An arginine on a helix of the target, a DUF4160 domain-containing protein from Actinomycetota, was the site's landmark, hydrogen-bonded from both CDR1 and CDR2 of the starting nanobody. All structures and outcomes here were computed, with none measured.

Target: MSPRWATVGGAGLYFYASEPHQRPHVDVVGPDWNAKIALDTFEVLVSSGKVPPKVIRRTVELLREHQDEAIAAFHATGEHRFPGTLESGENDRD

Starting nanobody: QVQLQESGGGLVQPGGSLRLSCAASGLTVSTYFMGWFRQAPGKEREFVAMIFSNTGSTDYADSVKGRFTISRDNGKNTVYLQMDSLKPEDTAVYYCAAAFVIFSDRRSESNYDSWGQGTQVTVSS

This is the structural model for those sequences.
């Protein structure tokens, strides 16, 4: 079970241990949907379910603002270390 | 408010070249996915090229690969489409488009929420 790194619009942002050499990305998980977002381009790499466009837009805004922290969290998880949580207080951007 | 203004269209002979420009305001071209689409009379609007947010990586429709080049000038907040070896089938209205988010069908126009007015390119012998 991976700890929640941040929350946006009710969706959790997570880093999972992944294959070596995987492109840095974050998992965005909603109640009946999910998406993987690249941390270099911020494109949605893969998605499932009915992804809310507004939640994804706000998630990309957050990731762009905290790109270095997100990349560090991705690498920490790949090294089987705790990725932390995003420090900037409230993460929900309703 | 986001605004996209295309320019550089015109009439050109087959084999000729044109360079389209898309000046942006209300967004930063390096932080958006910027694209060019085109629509010939009686046809659906189709993907031409895009340049990725942040990295500047590019993608092209197969029909234009090797002949067209998308680029950007972040200092002028402008995106370009250099069109070489033009053919009559390239005749269309060309639209600049911008997206903050791209889903996995990256060539789909549904990803793009801001559009220019279009500029006419006519390739005629």

Numbering runs sequentially along each chain, without an antibody scheme. That arginine, Arg64, shared its helix with Ile56, Arg57, Val60 and Glu61, which met the binder's CDR3. CDR1 and CDR2 covered a target loop running from Asp40 to Val44. Each candidate was made from the incumbent, the best design so far, and compared with it.

## Candidate 1: N54I

Computed against the incumbent, N54I was negative for binding. In CDR2, Asn54 had hydrogen-bonded to the backbone of target Asp40, which an isoleucine side chain cannot do. The variant could not be placed reliably, and Asn54 stayed.

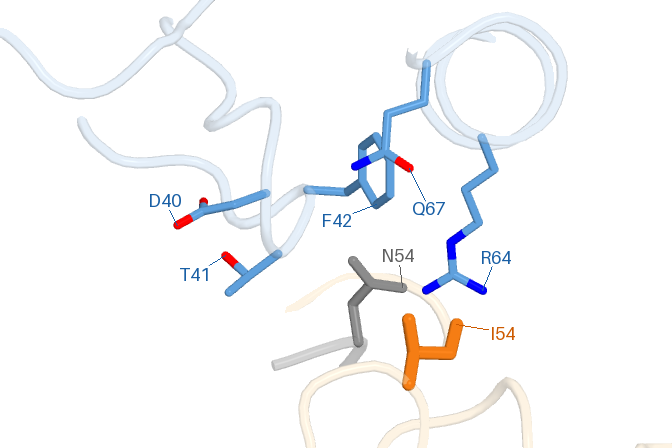
N54I (old side chain gray, new orange) is shown near target Asp40, Thr41, Phe42, Arg64 and Gln67 (blue). These views use one predicted model apiece and draw its polar contacts as dashes; the description keeps to bonds found in a majority of the models.

## Candidate 2: F52I

The binder bearing F52I was predicted to engage the target more tightly, and became the incumbent. Phe52 in CDR2 had lain against target Thr41 and Glu43; isoleucine kept only Thr41. Binder Ile102 now reached Glu43, while Thr55 left Asp40 and Thr41. A smaller side chain may have suited this polar loop better.

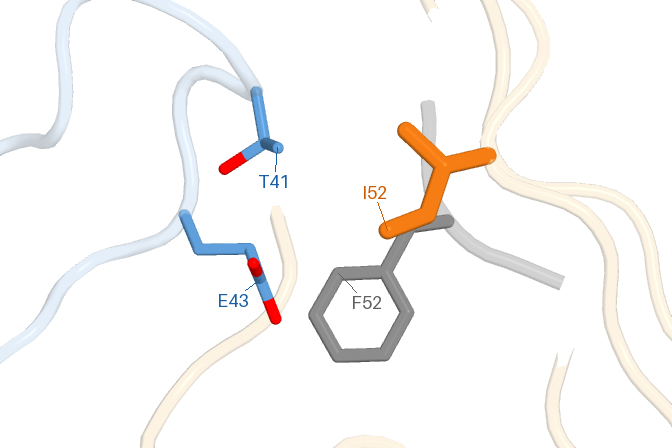
F52I is shown beside target Thr41 and Glu43.

## Candidate 3: F33R

The modelled consequence of F33R for complex formation was a large loss. Phe33 in CDR1 had rested against target Glu43. Arginine might have paired with that acid, but no dependable arrangement emerged, suggesting that the flat ring mattered more than a complementary charge.

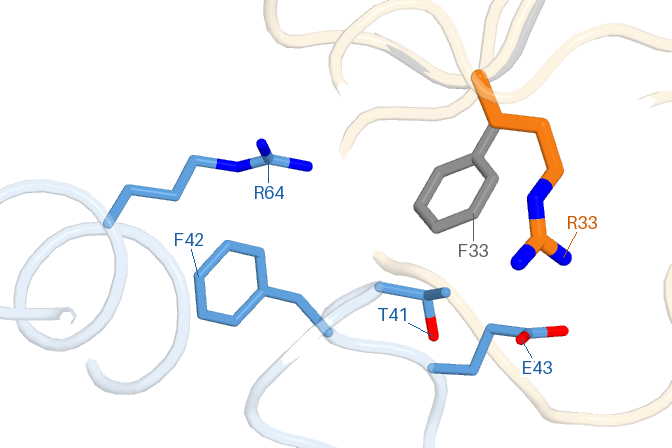
F33R, laid onto the earlier design's pose, is shown with target Thr41, Phe42, Glu43 and Arg64.

## Candidate 4: R106G

The R106G variant was predicted to be a far worse binder than the incumbent. Arg106 in CDR3 had formed a salt bridge with target Glu43. Glycine removed the charge and probably loosened the loop, and the binder's position became uncertain.

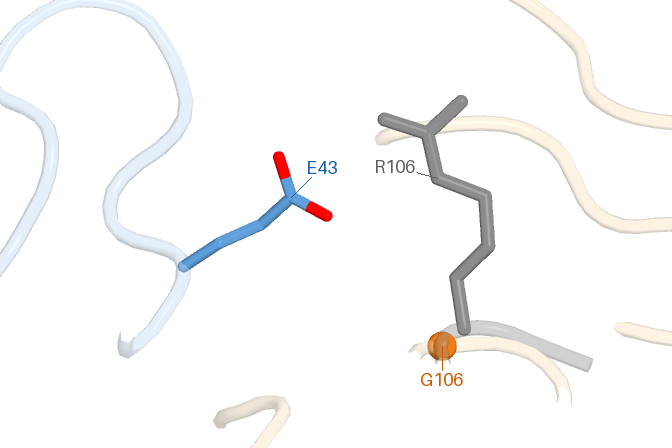
R106G is shown opposite target Glu43.

## Candidate 5: F100Y

F100Y was computed to be positive for binding and was carried forward. Like phenylalanine, this CDR3 tyrosine lay across target Arg57, Val60 and Glu61, and binder Ser104 gained a main-chain hydrogen bond with target Val44. A hydroxyl plausibly suited the charged surroundings, although it showed no bond of its own.

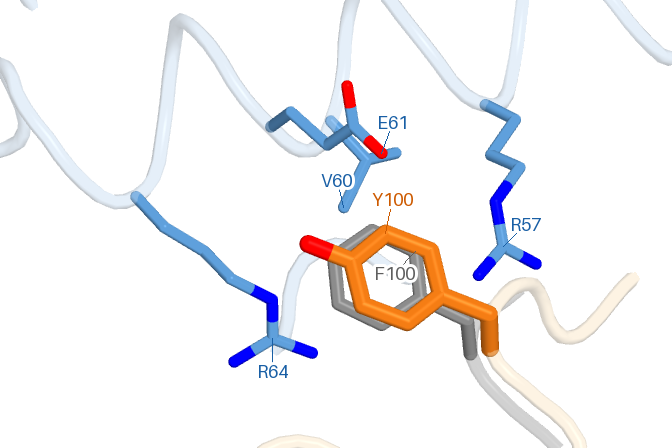
F100Y is shown against target Arg57, Val60, Glu61 and Arg64.

## Candidate 6: F103L

With F103L, the binder was expected to hold the target far less tightly. Phe103 in CDR3 had leaned on target Val44; leucine met Pro53 and Ile56 instead, and binder Ser104 lost its bond to Val44. Hydrophobicity alone apparently could not hold the loop there.

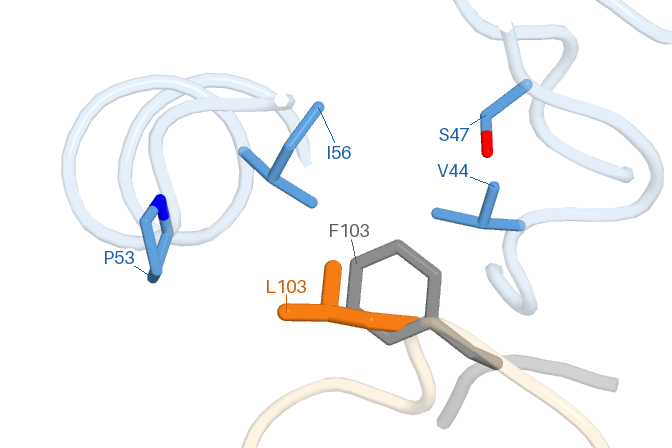
F103L is shown among target Val44, Ser47, Pro53 and Ile56.

## Candidate 7: Y100L

Y100L brought a large predicted loss in complex formation. The tyrosine ring had spanned target Arg57, Val60 and Glu61, whereas leucine yielded no trustworthy model of the complex. A short, branched side chain probably covered too little of the helix.

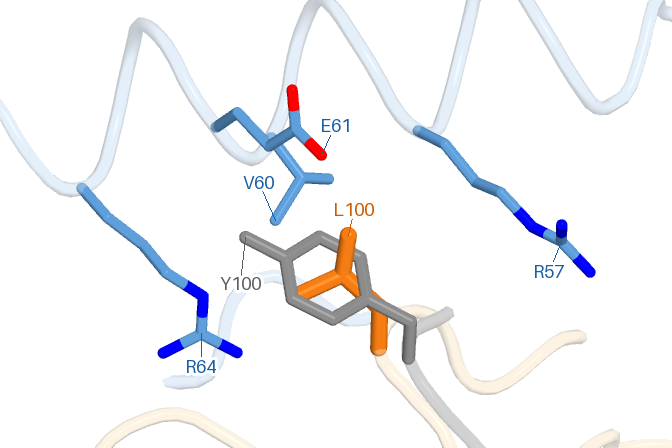
Y100L is shown with target Arg57, Val60, Glu61 and Arg64.

## Candidate 8: Y32K

The Y32K variant was modelled as a much poorer binder than the incumbent. Tyr32 in CDR1 had hydrogen-bonded to target Arg57. Lysine cannot accept such a bond and may also have been repelled by the arginine; the binder found no convincing placement.

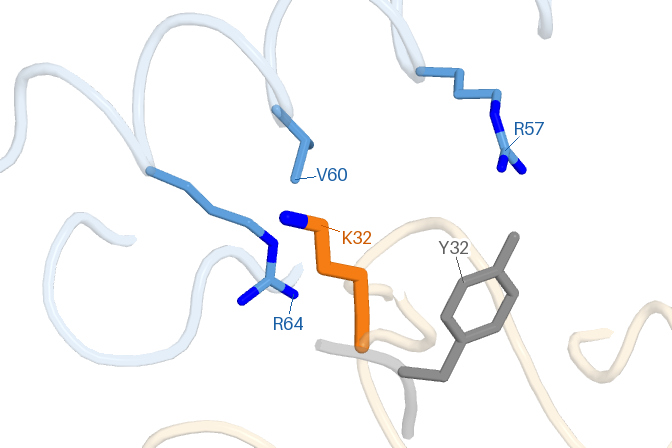
Y32K, laid onto the earlier design's pose, is shown with target Arg57, Val60 and Arg64.

## Candidate 9: S104P

S104P was computed as favorable for binding and became the incumbent. Proline, lacking an amide hydrogen, gave up this CDR3 position's main-chain bond with target Val44 but nestled against Val44 and Leu45. Binder Tyr100 gained a hydrogen bond to Arg64, and Phe103 reached Ile56. The ring probably stiffened the loop while adding nonpolar contact.

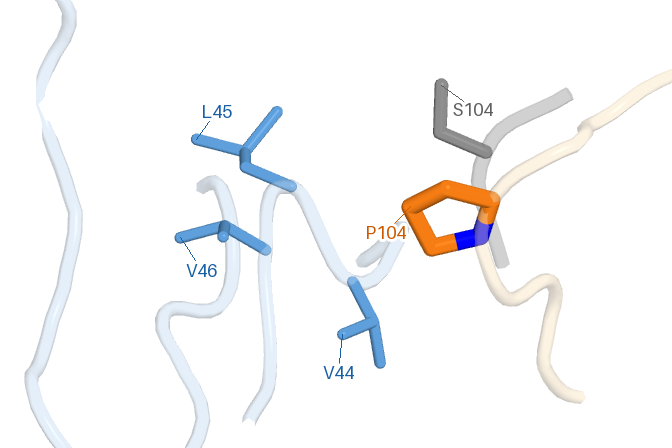
S104P is shown beside target Val44, Leu45 and Val46.

## Candidate 10: Y32P

The binder bearing Y32P was predicted to engage far less tightly. The bond to target Arg57 disappeared, as proline only grazed Arg64. Binder Thr31 and Ser53 lost their bonds to Arg64, and Tyr100 left Val60. Proline, like lysine, lacked tyrosine's bonding ability, and it may also have distorted CDR1.

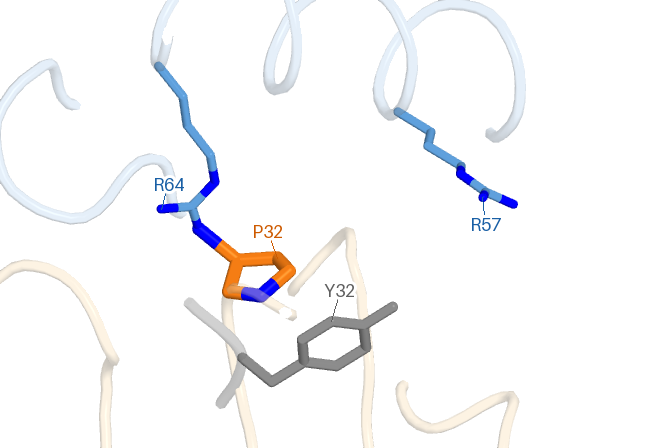
Y32P is shown near target Arg57 and Arg64.

## Candidate 11: V101H

The computed consequence of V101H was a large loss of binding. This CDR3 histidine touched target Ile56 and Arg57 just as valine had, though binder Tyr100 lost its bond to Arg64. The contacts hardly explained so large a drop; a bulkier, polar ring may have fitted poorly against Ile56.

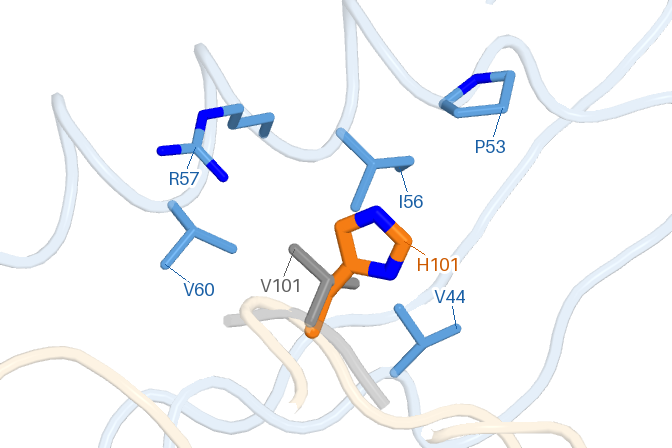
V101H is shown among target Val44, Pro53, Ile56, Arg57 and Val60.

## Candidate 12: Y100W

Y100W made a far worse predicted binder than the incumbent. Tryptophan kept tyrosine's contacts with target Arg57, Val60 and Glu61, and exchanged the hydrogen bond to Arg64 for packing there and a bond to Arg57's backbone. These contacts left the loss unexplained, though the double ring may have been too large.

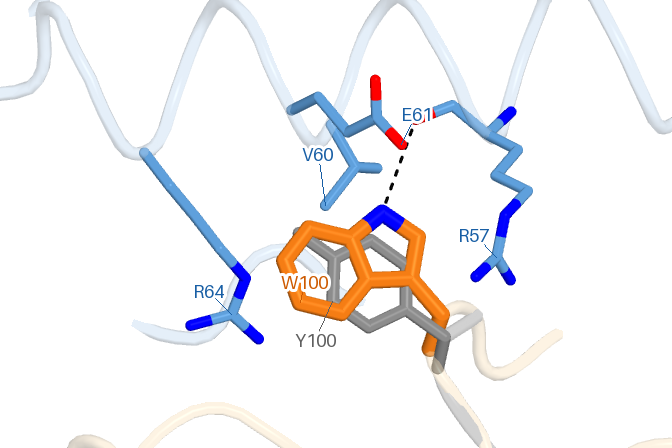
Y100W is shown against target Arg57, Val60, Glu61 and Arg64.

## Candidate 13: T31I

Computed against the incumbent, T31I was unfavorable for binding. Thr31 in CDR1 had bonded to target Arg64 through its backbone; isoleucine kept no lasting contact. Binder Tyr32 and Ser53 lost their bonds to Arg57 and Arg64, and Tyr100 left Val60. The larger, nonpolar side chain may have displaced the loop.

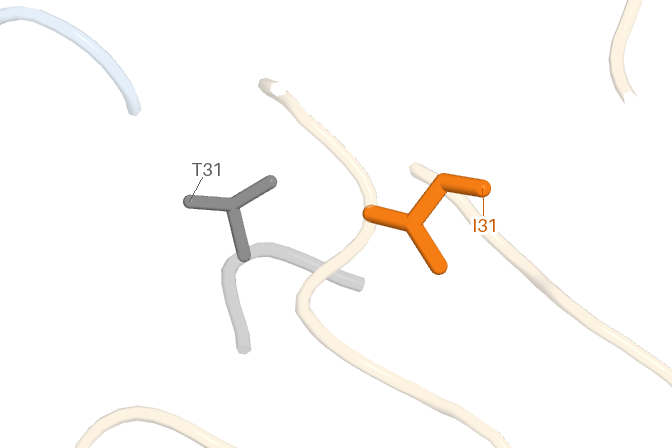
T31I is shown with the old binder laid onto the new pose and no target residue close enough to draw.

## Candidate 14: Y100L

Bearing Y100L, now alongside Pro104, the binder was predicted to grip far less tightly. Leucine retained only target Glu61, giving up Arg57, Val60 and the bond to Arg64. Binder Val101 picked up Val60, but Tyr32 lost Arg57. Again, leucine seemed unable to replace the ring.

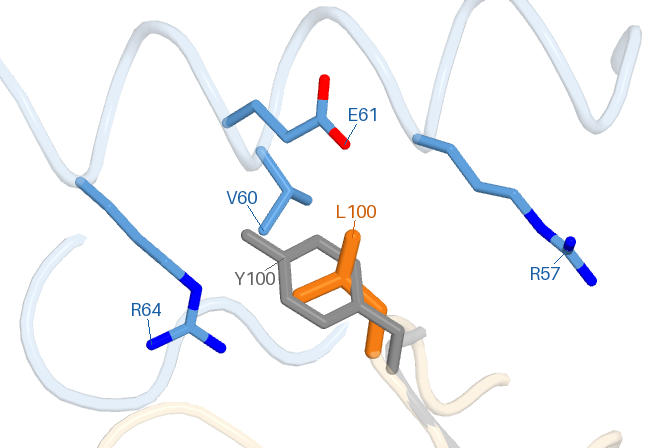
Y100L is shown in the Pro104 background with target Arg57, Val60, Glu61 and Arg64.

## Candidate 15: I52T

I52T produced a predicted gain in complex formation and was adopted. Threonine preserved isoleucine's contact with target Thr41, which binder Phe33 now also touched, while Tyr100 lost its bond to Arg64. That bond was evidently dispensable, and shrinking position 52 again may have let the neighboring ring settle closer.

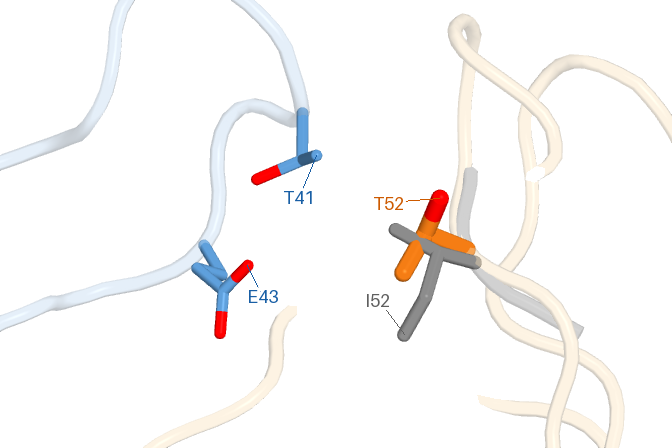
I52T is shown beside target Thr41 and Glu43.

## Candidate 16: F103M

The F103M variant was predicted to bind about as well as the incumbent, which stayed. Methionine kept phenylalanine's contacts with target Val44 and Val51 but not Ile56, and binder Ile102 gained Glu43. Unlike leucine, it still reached Val44, which may explain why it was tolerated.

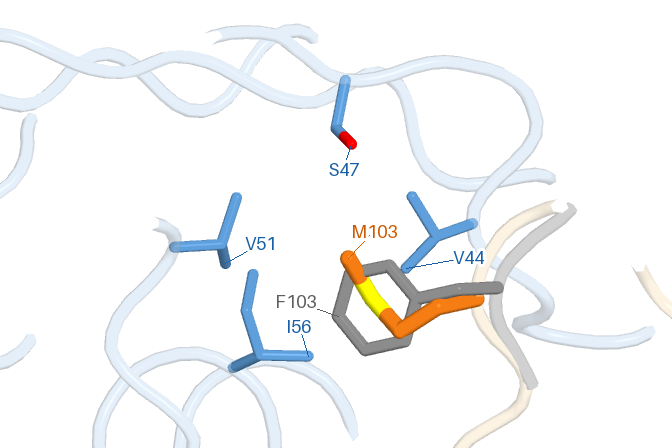
F103M is shown among target Val44, Ser47, Val51 and Ile56.

## The resulting design

Candidate 15 was the best overall, carrying F52T, F100Y and S104P relative to the start. It was predicted to bind far better than the starting nanobody, with a confidently modelled interface.

Final nanobody: QVQLQESGGGLVQPGGSLRLSCAASGLTVSTYFMGWFRQAPGKEREFVAMITSNTGSTDYADSVKGRFTISRDNGKNTVYLQMDSLKPEDTAVYYCAAAYVIFPDRRSESNYDSWGQGTQVTVSS

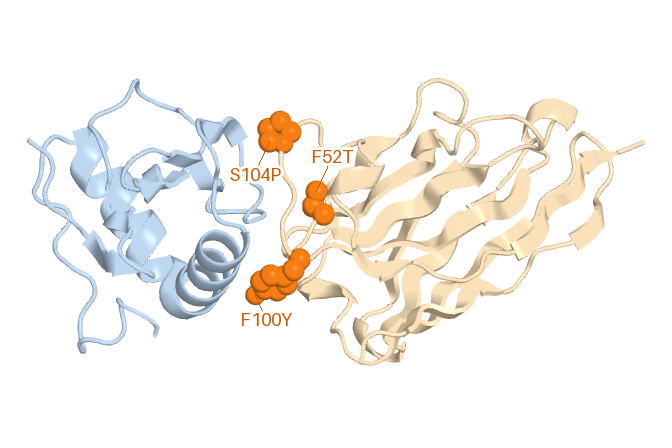
The whole final complex is shown with the target pale blue, the binder pale orange and the side chains that differ from the start as orange spheres.

Along the target's helix, the predictions favored tyrosine at binder position 100 over phenylalanine, leucine or tryptophan, with compact Val101 against Ile56. They also favored keeping Tyr32 bonded to Arg57 and Thr31 beside Arg64, which Ser53 held too.

Along the target's loop, they favored a small residue at binder position 52, preferably threonine, with Asn54 bonded to the Asp40 backbone and both Phe33 and Arg106 meeting Glu43. Around target Val44, where Ile102 paired main chains, they favored phenylalanine or methionine at 103 and proline at 104.

The modelled changes to avoid were isoleucine for polar residues 31 and 54, basic residues for aromatics 32 and 33, proline at 32, histidine at 101, leucine at 103 and glycine in place of the salt-bridging Arg106.